Mutating a minibinder against a Hyphomonas gluconokinase

The target, gluconokinase from Hyphomonas: MPEPEHELCPVVVIMGVAGSGKTTLARALAAHLGWTFIEGDDFHSAANSAKMAAGQPLDNSDRRDWISALTKFIRTRREPCIVSCSALNAVVRGWIADGLGHAPAYILLDGPAALLQERLTARRGHFFDPALLGSQSATLEPPDEAHRIDISLPTQEQLRLAIAALAAVS

The starting design, a 74-residue minibinder: SDWRKDMLKFQIEKAREQGVTGDEADALFELFKGNIKEMSKEDGISLFEELFDVLNMPEEDRERVMKEVKEILQ

Predicted complex (target, then binder):
């Protein structure tokens, strides 16, 4: 009888608020390592996506469905992967660990609120209220388990630091 | 490395099991269109055919949408 593959493949989650560059770094890191890149937002249910398109906020039941789908998919692939996922609060991170069967490594893309606001404004063409970014920052405490990378650094330096962080964990 | 194809099949199976409303169908179409640019023409067409089946889409709408899909896939 072939042994079932219950071994847990490495998972790295690139996290941060909107505009932090999560997907860009995640793609680059995955390409460097030869690992699969997975976009976490692609695992929202059709219902969640319809809510977001209508400008409606998601509740925790919606987010639990999202994380359940994402982690189930990762488990079935049984290969190392880099995941772009905001993962901004501890409840969501707890669901990720439960669904994967182990805690992933977290890399947090972080930076000054003014820089994040500048990037969000450039993407949308409108000035954003600093209170909006401050609200996200006020609800975000960087998790102790995450390796923080400064978004003000050039992308290649962010990648170098991400690679170094993963080498230190092994 | 074909994670997008597998992910879209995963979404099809969830839609088949749970059913899909009109707004949800629109969201699925946007997800598929956003992801098929990075896969083969054959895979993209096949995935959309599966989506049409799950949504029980009328034949005339399938033809119209498939023409748009083929333009994306070049």
């Amino acid at each position: 009888m072939p042994e079932p593959e219950h071994e847990l493949c490495p998972v790295v989650v690139i996290m941060g608020v909107a505009g932090s560059g999560k997907t860009t770094l995640a793609r680059a890191l995955a390409a460097h390592l030869g690992w699969t890149f997975i976009e976490g937002d692609d695992f929202h249910s059709a219902a969640n996506s319809a809510k977001m398109a209508a400008g409606q906020p998601l509740d925790n039941s919606d987010r639990r469905d999202w994380i359940s789908a994402l982690t189930k998919f990762i488990r079935t692939r049984r290969e190392p992967c880099i995941v772009s996922c905001s993962a901004l609060n501890a409840v969501v991170r707890g669901w990720i660990a439960d669904g994967l069967g182990h805690a992933p490594a977290y890399i947090l893309l972080d930076g000054p609120a003014a820089l994040l606001q500048e990037r969000l404004t450039a993407r949308r063409g409108h000035f954003f209220d600093p209170a909006l970014l401050g609200s996200q920052s006020a609800t975000l405490e960087p998790p102790d388990e995450a390796h923080r990378i400064d978004i003000s650094l050039p992308t290649q330096e962010q990648l170098r630091l991400a690679i170094a962080a993963l080498a230190a964990v092994s | 490395s074909d994670w997008r194809k597998d992910m879209l099949k995963f979404q099809i199976e969830k839609a088949r099991e749970q059913g899909v409303t009109g707004d949800e169908a629109d969201a699925l179409f946007e997800l598929f269109k956003g992801n098929i640019k990075e896969m083969s023409k054959e895979d993209g067409i096949s995935l959309f055919e599966e989506l049409f089946d799950v949504l029980n889409m009328p034949e005339e709408d399938r033809e119209r949408v498939m023409k748009e899909v083929k333009e994306i896939l070049q």

The site combined target strand residues T36 to E39, a helix and loop stretch from D42 to A50, and a helical face bearing D65, A69, F73 and R77, with R27 to one side. The binder's first helix laid W3, M7 and F10 over the strand and the target's F43 and F73. Its second helix set E24, A27, L28 and L31 along the stretch beginning at the target's D42.

Nothing was measured in a lab: the structures were modelled, and every effect was judged by computation. A script chose the mutations, and each mutant was compared with the incumbent, the best design up to that point.

The first mutant carried E38W, and its predicted affinity for the target fell. E38, on the binder's second helix, had only grazed the target's R27. The tryptophan found no lasting contact, and the binder's L28 lost its hold on the target's A46. Even a distant glutamate can attract an arginine, so the mutation may have traded a useful charge for bulk with nowhere to settle.

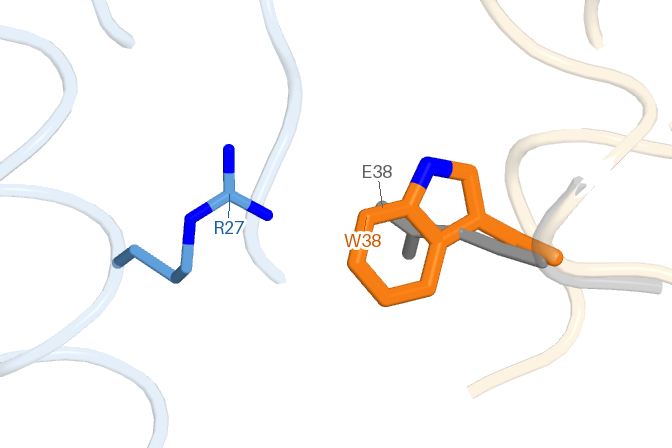
E38W near the target's R27, with the old side chain in gray, the new one in orange and target residues in blue. Throughout, dashed lines are the polar contacts of just the one model drawn; some don't hold up in repeat predictions, and the text doesn't count them.

The E24L variant was predicted to bind far less strongly than the incumbent. E24, early in the second helix, had rested against the target's A46 and A47. Leucine might seem a natural partner for two alanines, but the model could no longer place the binder with confidence. That left no new contacts to explain the loss, though the length or charge of glutamate may have mattered.

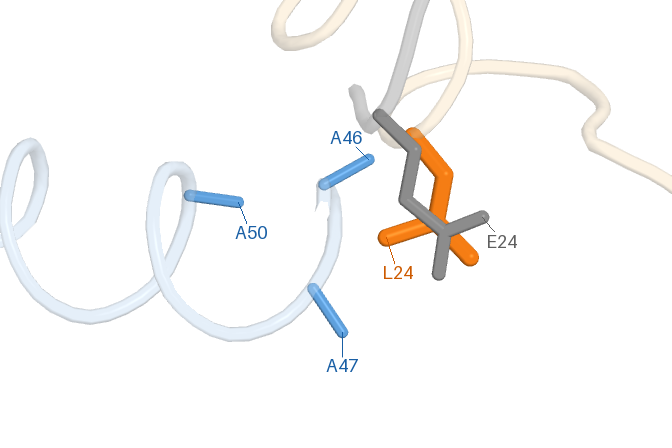
E24L beside the target's A46, A47 and A50.

A27I, placed in the incumbent, shifted predicted binding sharply for the worse. The binder's A27, a turn further along the same helix, had sat against the target's S49, and this mutant also had no reliable docked arrangement. Isoleucine branches close to the backbone, and it probably needed more room than the spot allowed.

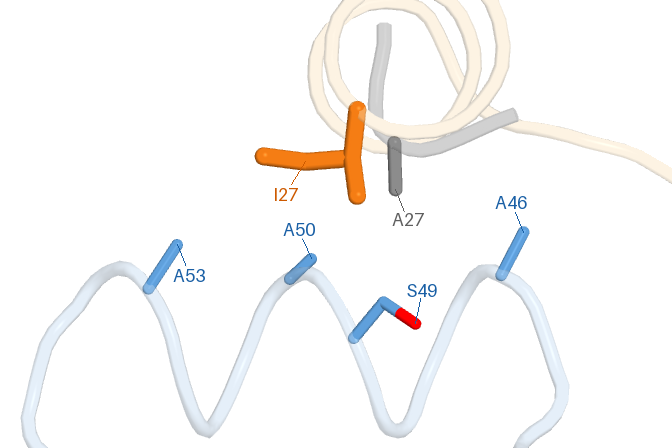
A27I with the target's A46, S49, A50 and A53.

With G34K, the binder's computed affinity rose. The glycine, in the second helix, had made no regular contact, whereas lysine reached the target's D42 and formed a salt bridge. That added charge pairing without giving up an existing contact, and lysine also tends to suit a helix better than glycine does. G34K was kept in the new incumbent.

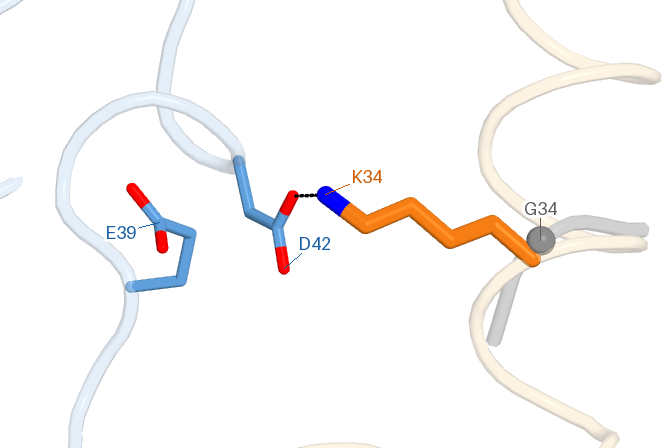
G34K near the target's E39 and D42.

The R4K variant appeared in the model to bind less strongly than the incumbent. R4, on the first helix, lay near the target's R27, and lysine left the same pairing of positive charges in place. The binder's F10 picked up contact with the target's F73, so the contacts did not account for the decline.

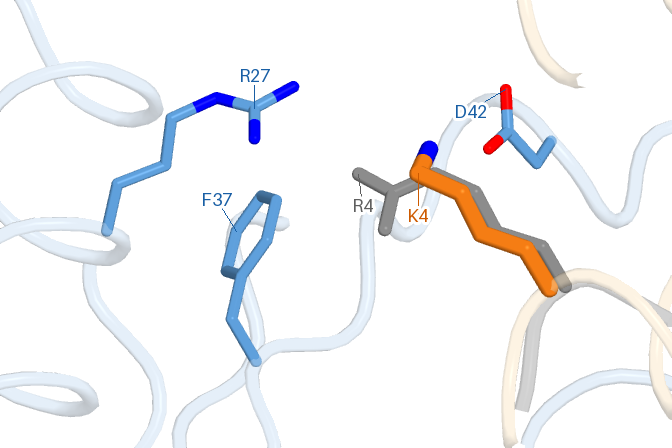
R4K with the target's R27, F37 and D42.

Q11E+E24Q caused a large drop in predicted binding. On the binder's first helix, Q11 had hydrogen bonded to the backbone of the target's D42 and H44, while E24 on the second had touched A46 and A47. The double mutant could not be docked with any certainty. A glutamate at 11 cannot donate a hydrogen bond as glutamine can, and it would bring negative charge near D42. Position 24 had already proved sensitive, however, so either mutation could have been responsible.

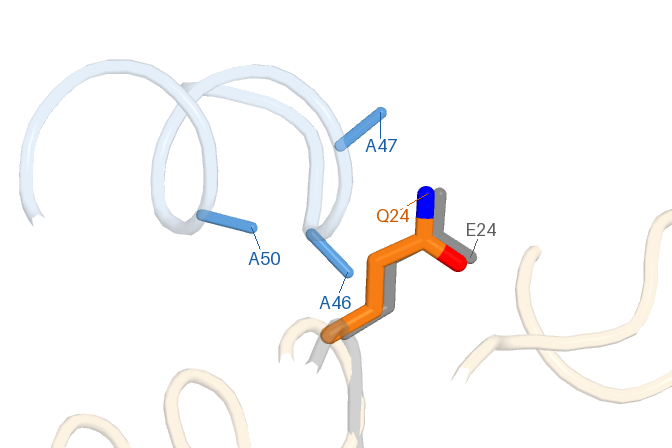
The E24Q mutation of the pair, beside the target's A46, A47 and A50.

K14R modified the first helix, and modelled affinity went up. The lysine had only brushed the target's S45 and A69. Arginine formed a salt bridge with D65, hydrogen bonded to the backbone of F43 and leaned on S45, while the binder's F10 gained contact with the target's F73. Since the charge was unchanged, the benefit probably came from arginine's longer reach and its broad tip, which can serve several partners at once. K14R joined G34K in the incumbent.

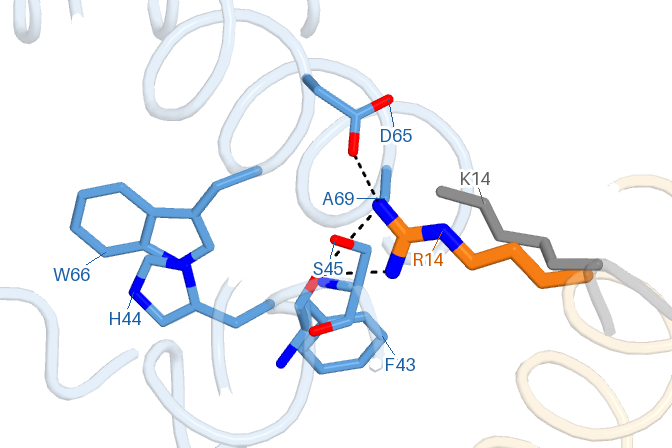
K14R among the target's F43, H44, S45, D65, W66 and A69.

The M7K variant was expected to bind more weakly than the incumbent. The binder's M7 had nestled against the target's D42, F43 and F73. Lysine kept those neighbors and added a salt bridge to D42, and the binder's F10 gained contact with the target's K72. But the binder's W3, one turn away, lost its hydrogen bond to the F37 backbone and its contacts with I38 and E39. A charge beside two aromatic rings, together with a loosened tryptophan, seems to have cost more than the salt bridge returned.

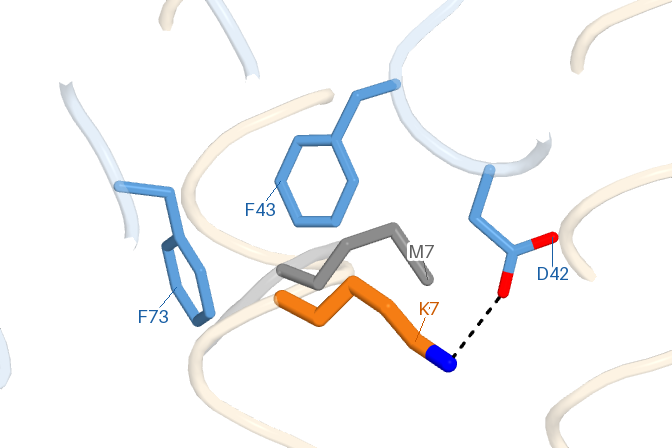
M7K against the target's D42, F43 and F73.

Putting R14Q into the incumbent weakened predicted binding greatly. Glutamine, shorter and uncharged, kept none of the arginine's contacts with the target's D65, F43 and S45, and the binder's F10 came away from the target's F73. Together with K14R, this suggested that position 14 needed reach and positive charge, and that polarity alone was not enough.

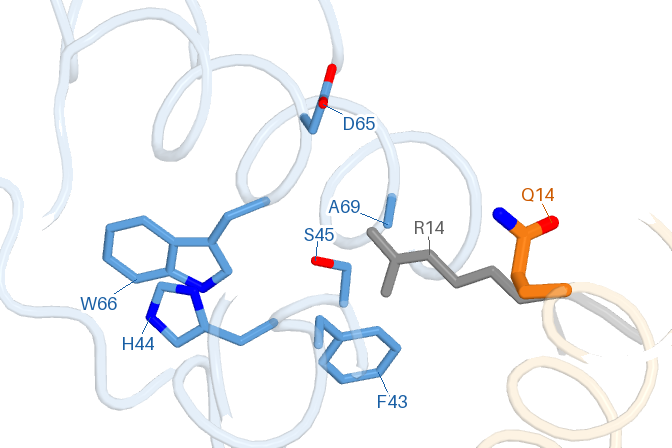
R14Q with the target's F43, H44, S45, D65, W66 and A69.

With D2N+Q11H, predicted affinity increased. Position 2, in the binder's opening loop, only skimmed the target's R77 both before and after. Histidine at 11 kept the hydrogen bond to the target's D42 backbone but not the one to H44. The binder's R14 also lost its contacts with F43 and S45, and F10 its contact with F73. These losses did not explain an improvement, and neither mutation was tested alone. Both were carried into the incumbent.

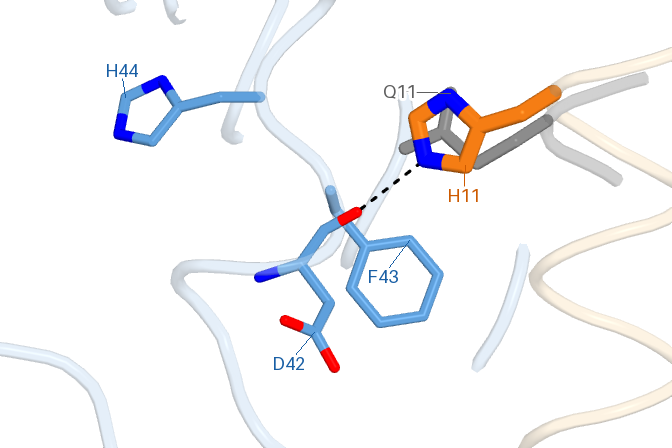
The Q11H mutation of the pair, near the target's D42, F43 and H44.

The T21K+D23A variant was predicted to bind about as strongly as the incumbent. Position 21, in the loop before the binder's second helix, had no persistent contact as threonine or lysine. Position 23, at the start of that helix, just reached the target's A50 as either aspartate or alanine. Both apparently lay too far out for their charges to matter much, and the pair was not kept.

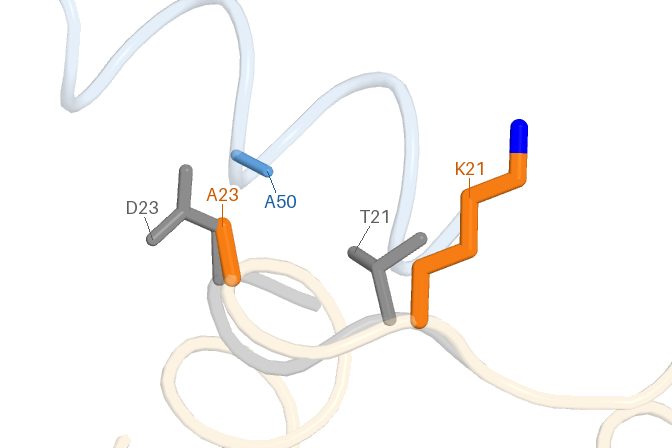
T21K+D23A with the target's A50.

D23A on its own left computed binding where it was. The alanine had the same faint contact with the target's A50 as the aspartate. This made it unlikely that the previous pair had hidden a gain cancelled by a loss, and the incumbent stood.

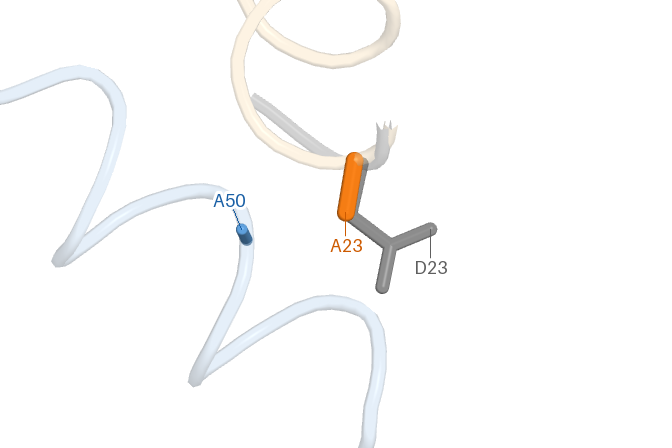
D23A beside the target's A50.

When the binder was given N2W, its modelled affinity fell steeply. Asparagine had hardly met the target's R77, whereas tryptophan lay against both R77 and E79. Meanwhile the binder's W3 lost contact with the target's E39. The new ring may have pulled its neighbor out of position, and covering two charged residues was evidently poor compensation.

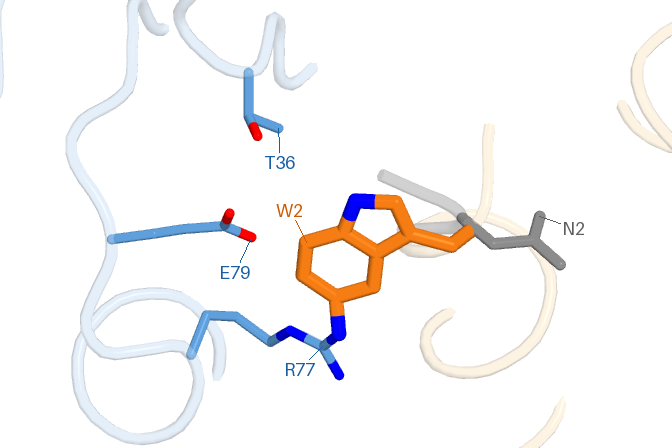
N2W near the target's T36, R77 and E79.

The D6T variant looked, by prediction, to bind less strongly than the incumbent. D6, on the first helix, had touched the target's F73 and formed a salt bridge with R77. Threonine preserved the contact with F73 but had no charge to offer the arginine, making the missing salt bridge the likeliest cause.

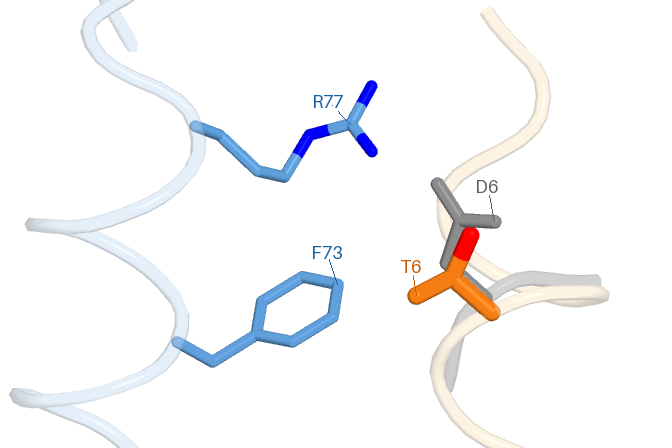
D6T with the target's F73 and R77.

L31Y, introduced into the incumbent, shifted predicted binding strongly downward. L31, in the middle of the second helix, had rested on the target's D42. With tyrosine there, the model found no trustworthy placement for the binder. As with A27I, the simplest reading was that a larger side chain did not fit where this helix ran close to the target.

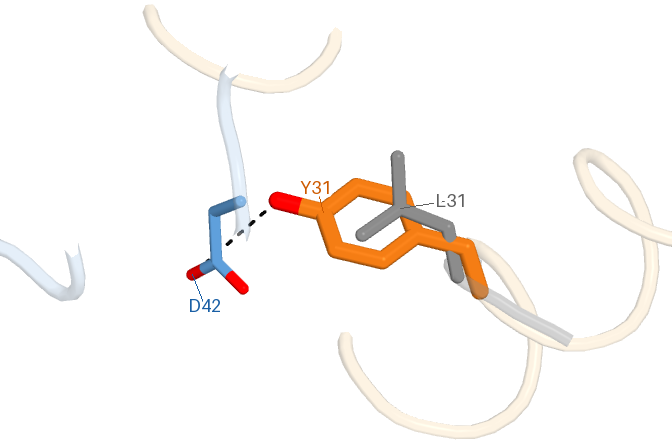
L31Y beside the target's D42.

With D23A+S46A, the expected affinity held steady. Position 23 again made only glancing contact with the target's A50. The binder's position 46, on its third helix, stayed clear of the target as both serine and alanine. Neither mutation altered the interface appreciably, and neither was retained.

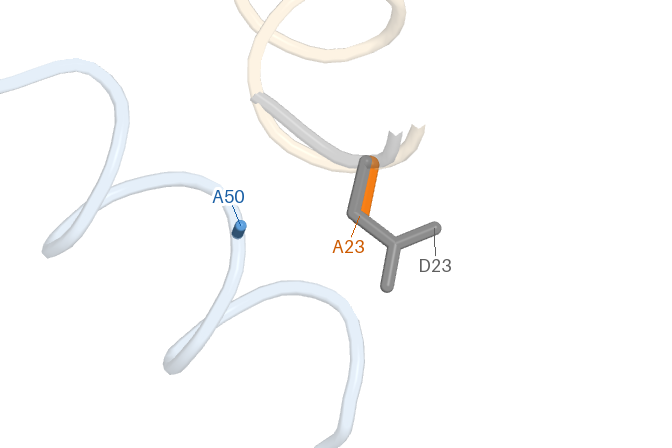
The D23A mutation of the pair, near the target's A50.

The K34L variant was predicted to bind more weakly than the incumbent. Leucine lost the lysine's salt bridge to the target's D42 and made no stable contact of its own, while the binder's neighboring N35 lost a hydrogen bond to the same aspartate. Leucine suits a helix well, so the earlier benefit of G34K probably came from charge pairing more than from simply removing a glycine.

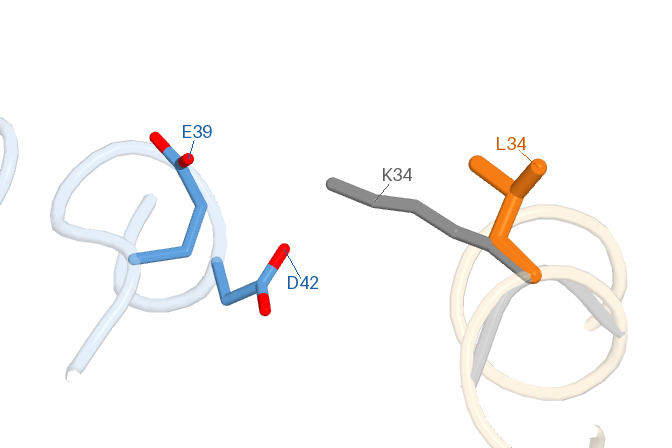
K34L near the target's E39 and D42.

The best design overall carried D2N+Q11H+K14R+G34K. It was predicted to bind far better than the starting design, and its interface was modelled with confidence.

Its sequence: SNWRKDMLKFHIERAREQGVTGDEADALFELFKKNIKEMSKEDGISLFEELFDVLNMPEEDRERVMKEVKEILQ

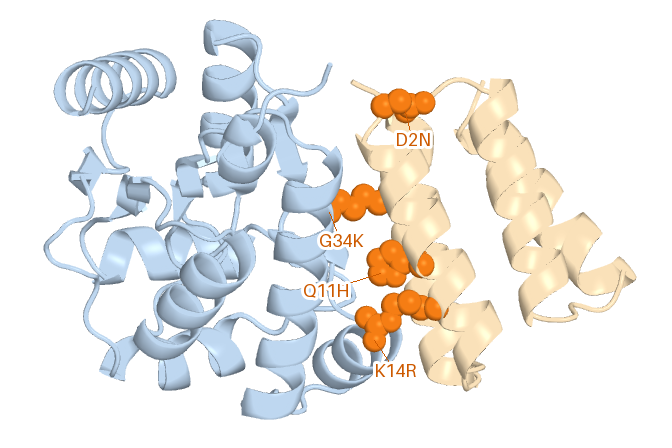
The whole final complex, with the target in pale blue, the binder in pale orange and side chains that differ from the start as orange spheres.

For this target, the predictions favor a nonpolar core on the binder's first helix. W3 spread across the target's T36 to E39, F43, F73 and R77 and hydrogen bonded to the F37 backbone, M7 covered F43 and F73, and F10 rested on A69. W3 and F10 were never mutated, so their importance is inferred from their contacts.

Around that core, the predictions favor charges matched to the target: aspartate at binder position 6 for R77, arginine at 14 for D65, lysine at 34 for D42, and glutamate at 38, which formed a salt bridge with R27 in the final model. The target's D42 was a hub, also accepting a hydrogen bond from the binder's N35 and, through its backbone, from H11, where a donor seems suitable. Along the second helix, they favor keeping E24, a small residue at 27 and leucine at 31, with L28 against the target's A46. Binder positions 21, 23 and 46 tolerated the changes tried.

The predictions argue against added bulk at binder positions 2, 27, 31 and 38, a lysine in the core at 7, and replacing R4 with lysine or the charges at 6, 14, 24 and 34 with neutral residues. Both M7K and N2W gained contacts yet lowered predicted affinity as W3 lost some of its own, so a new contact is best judged alongside what happens to its neighbors.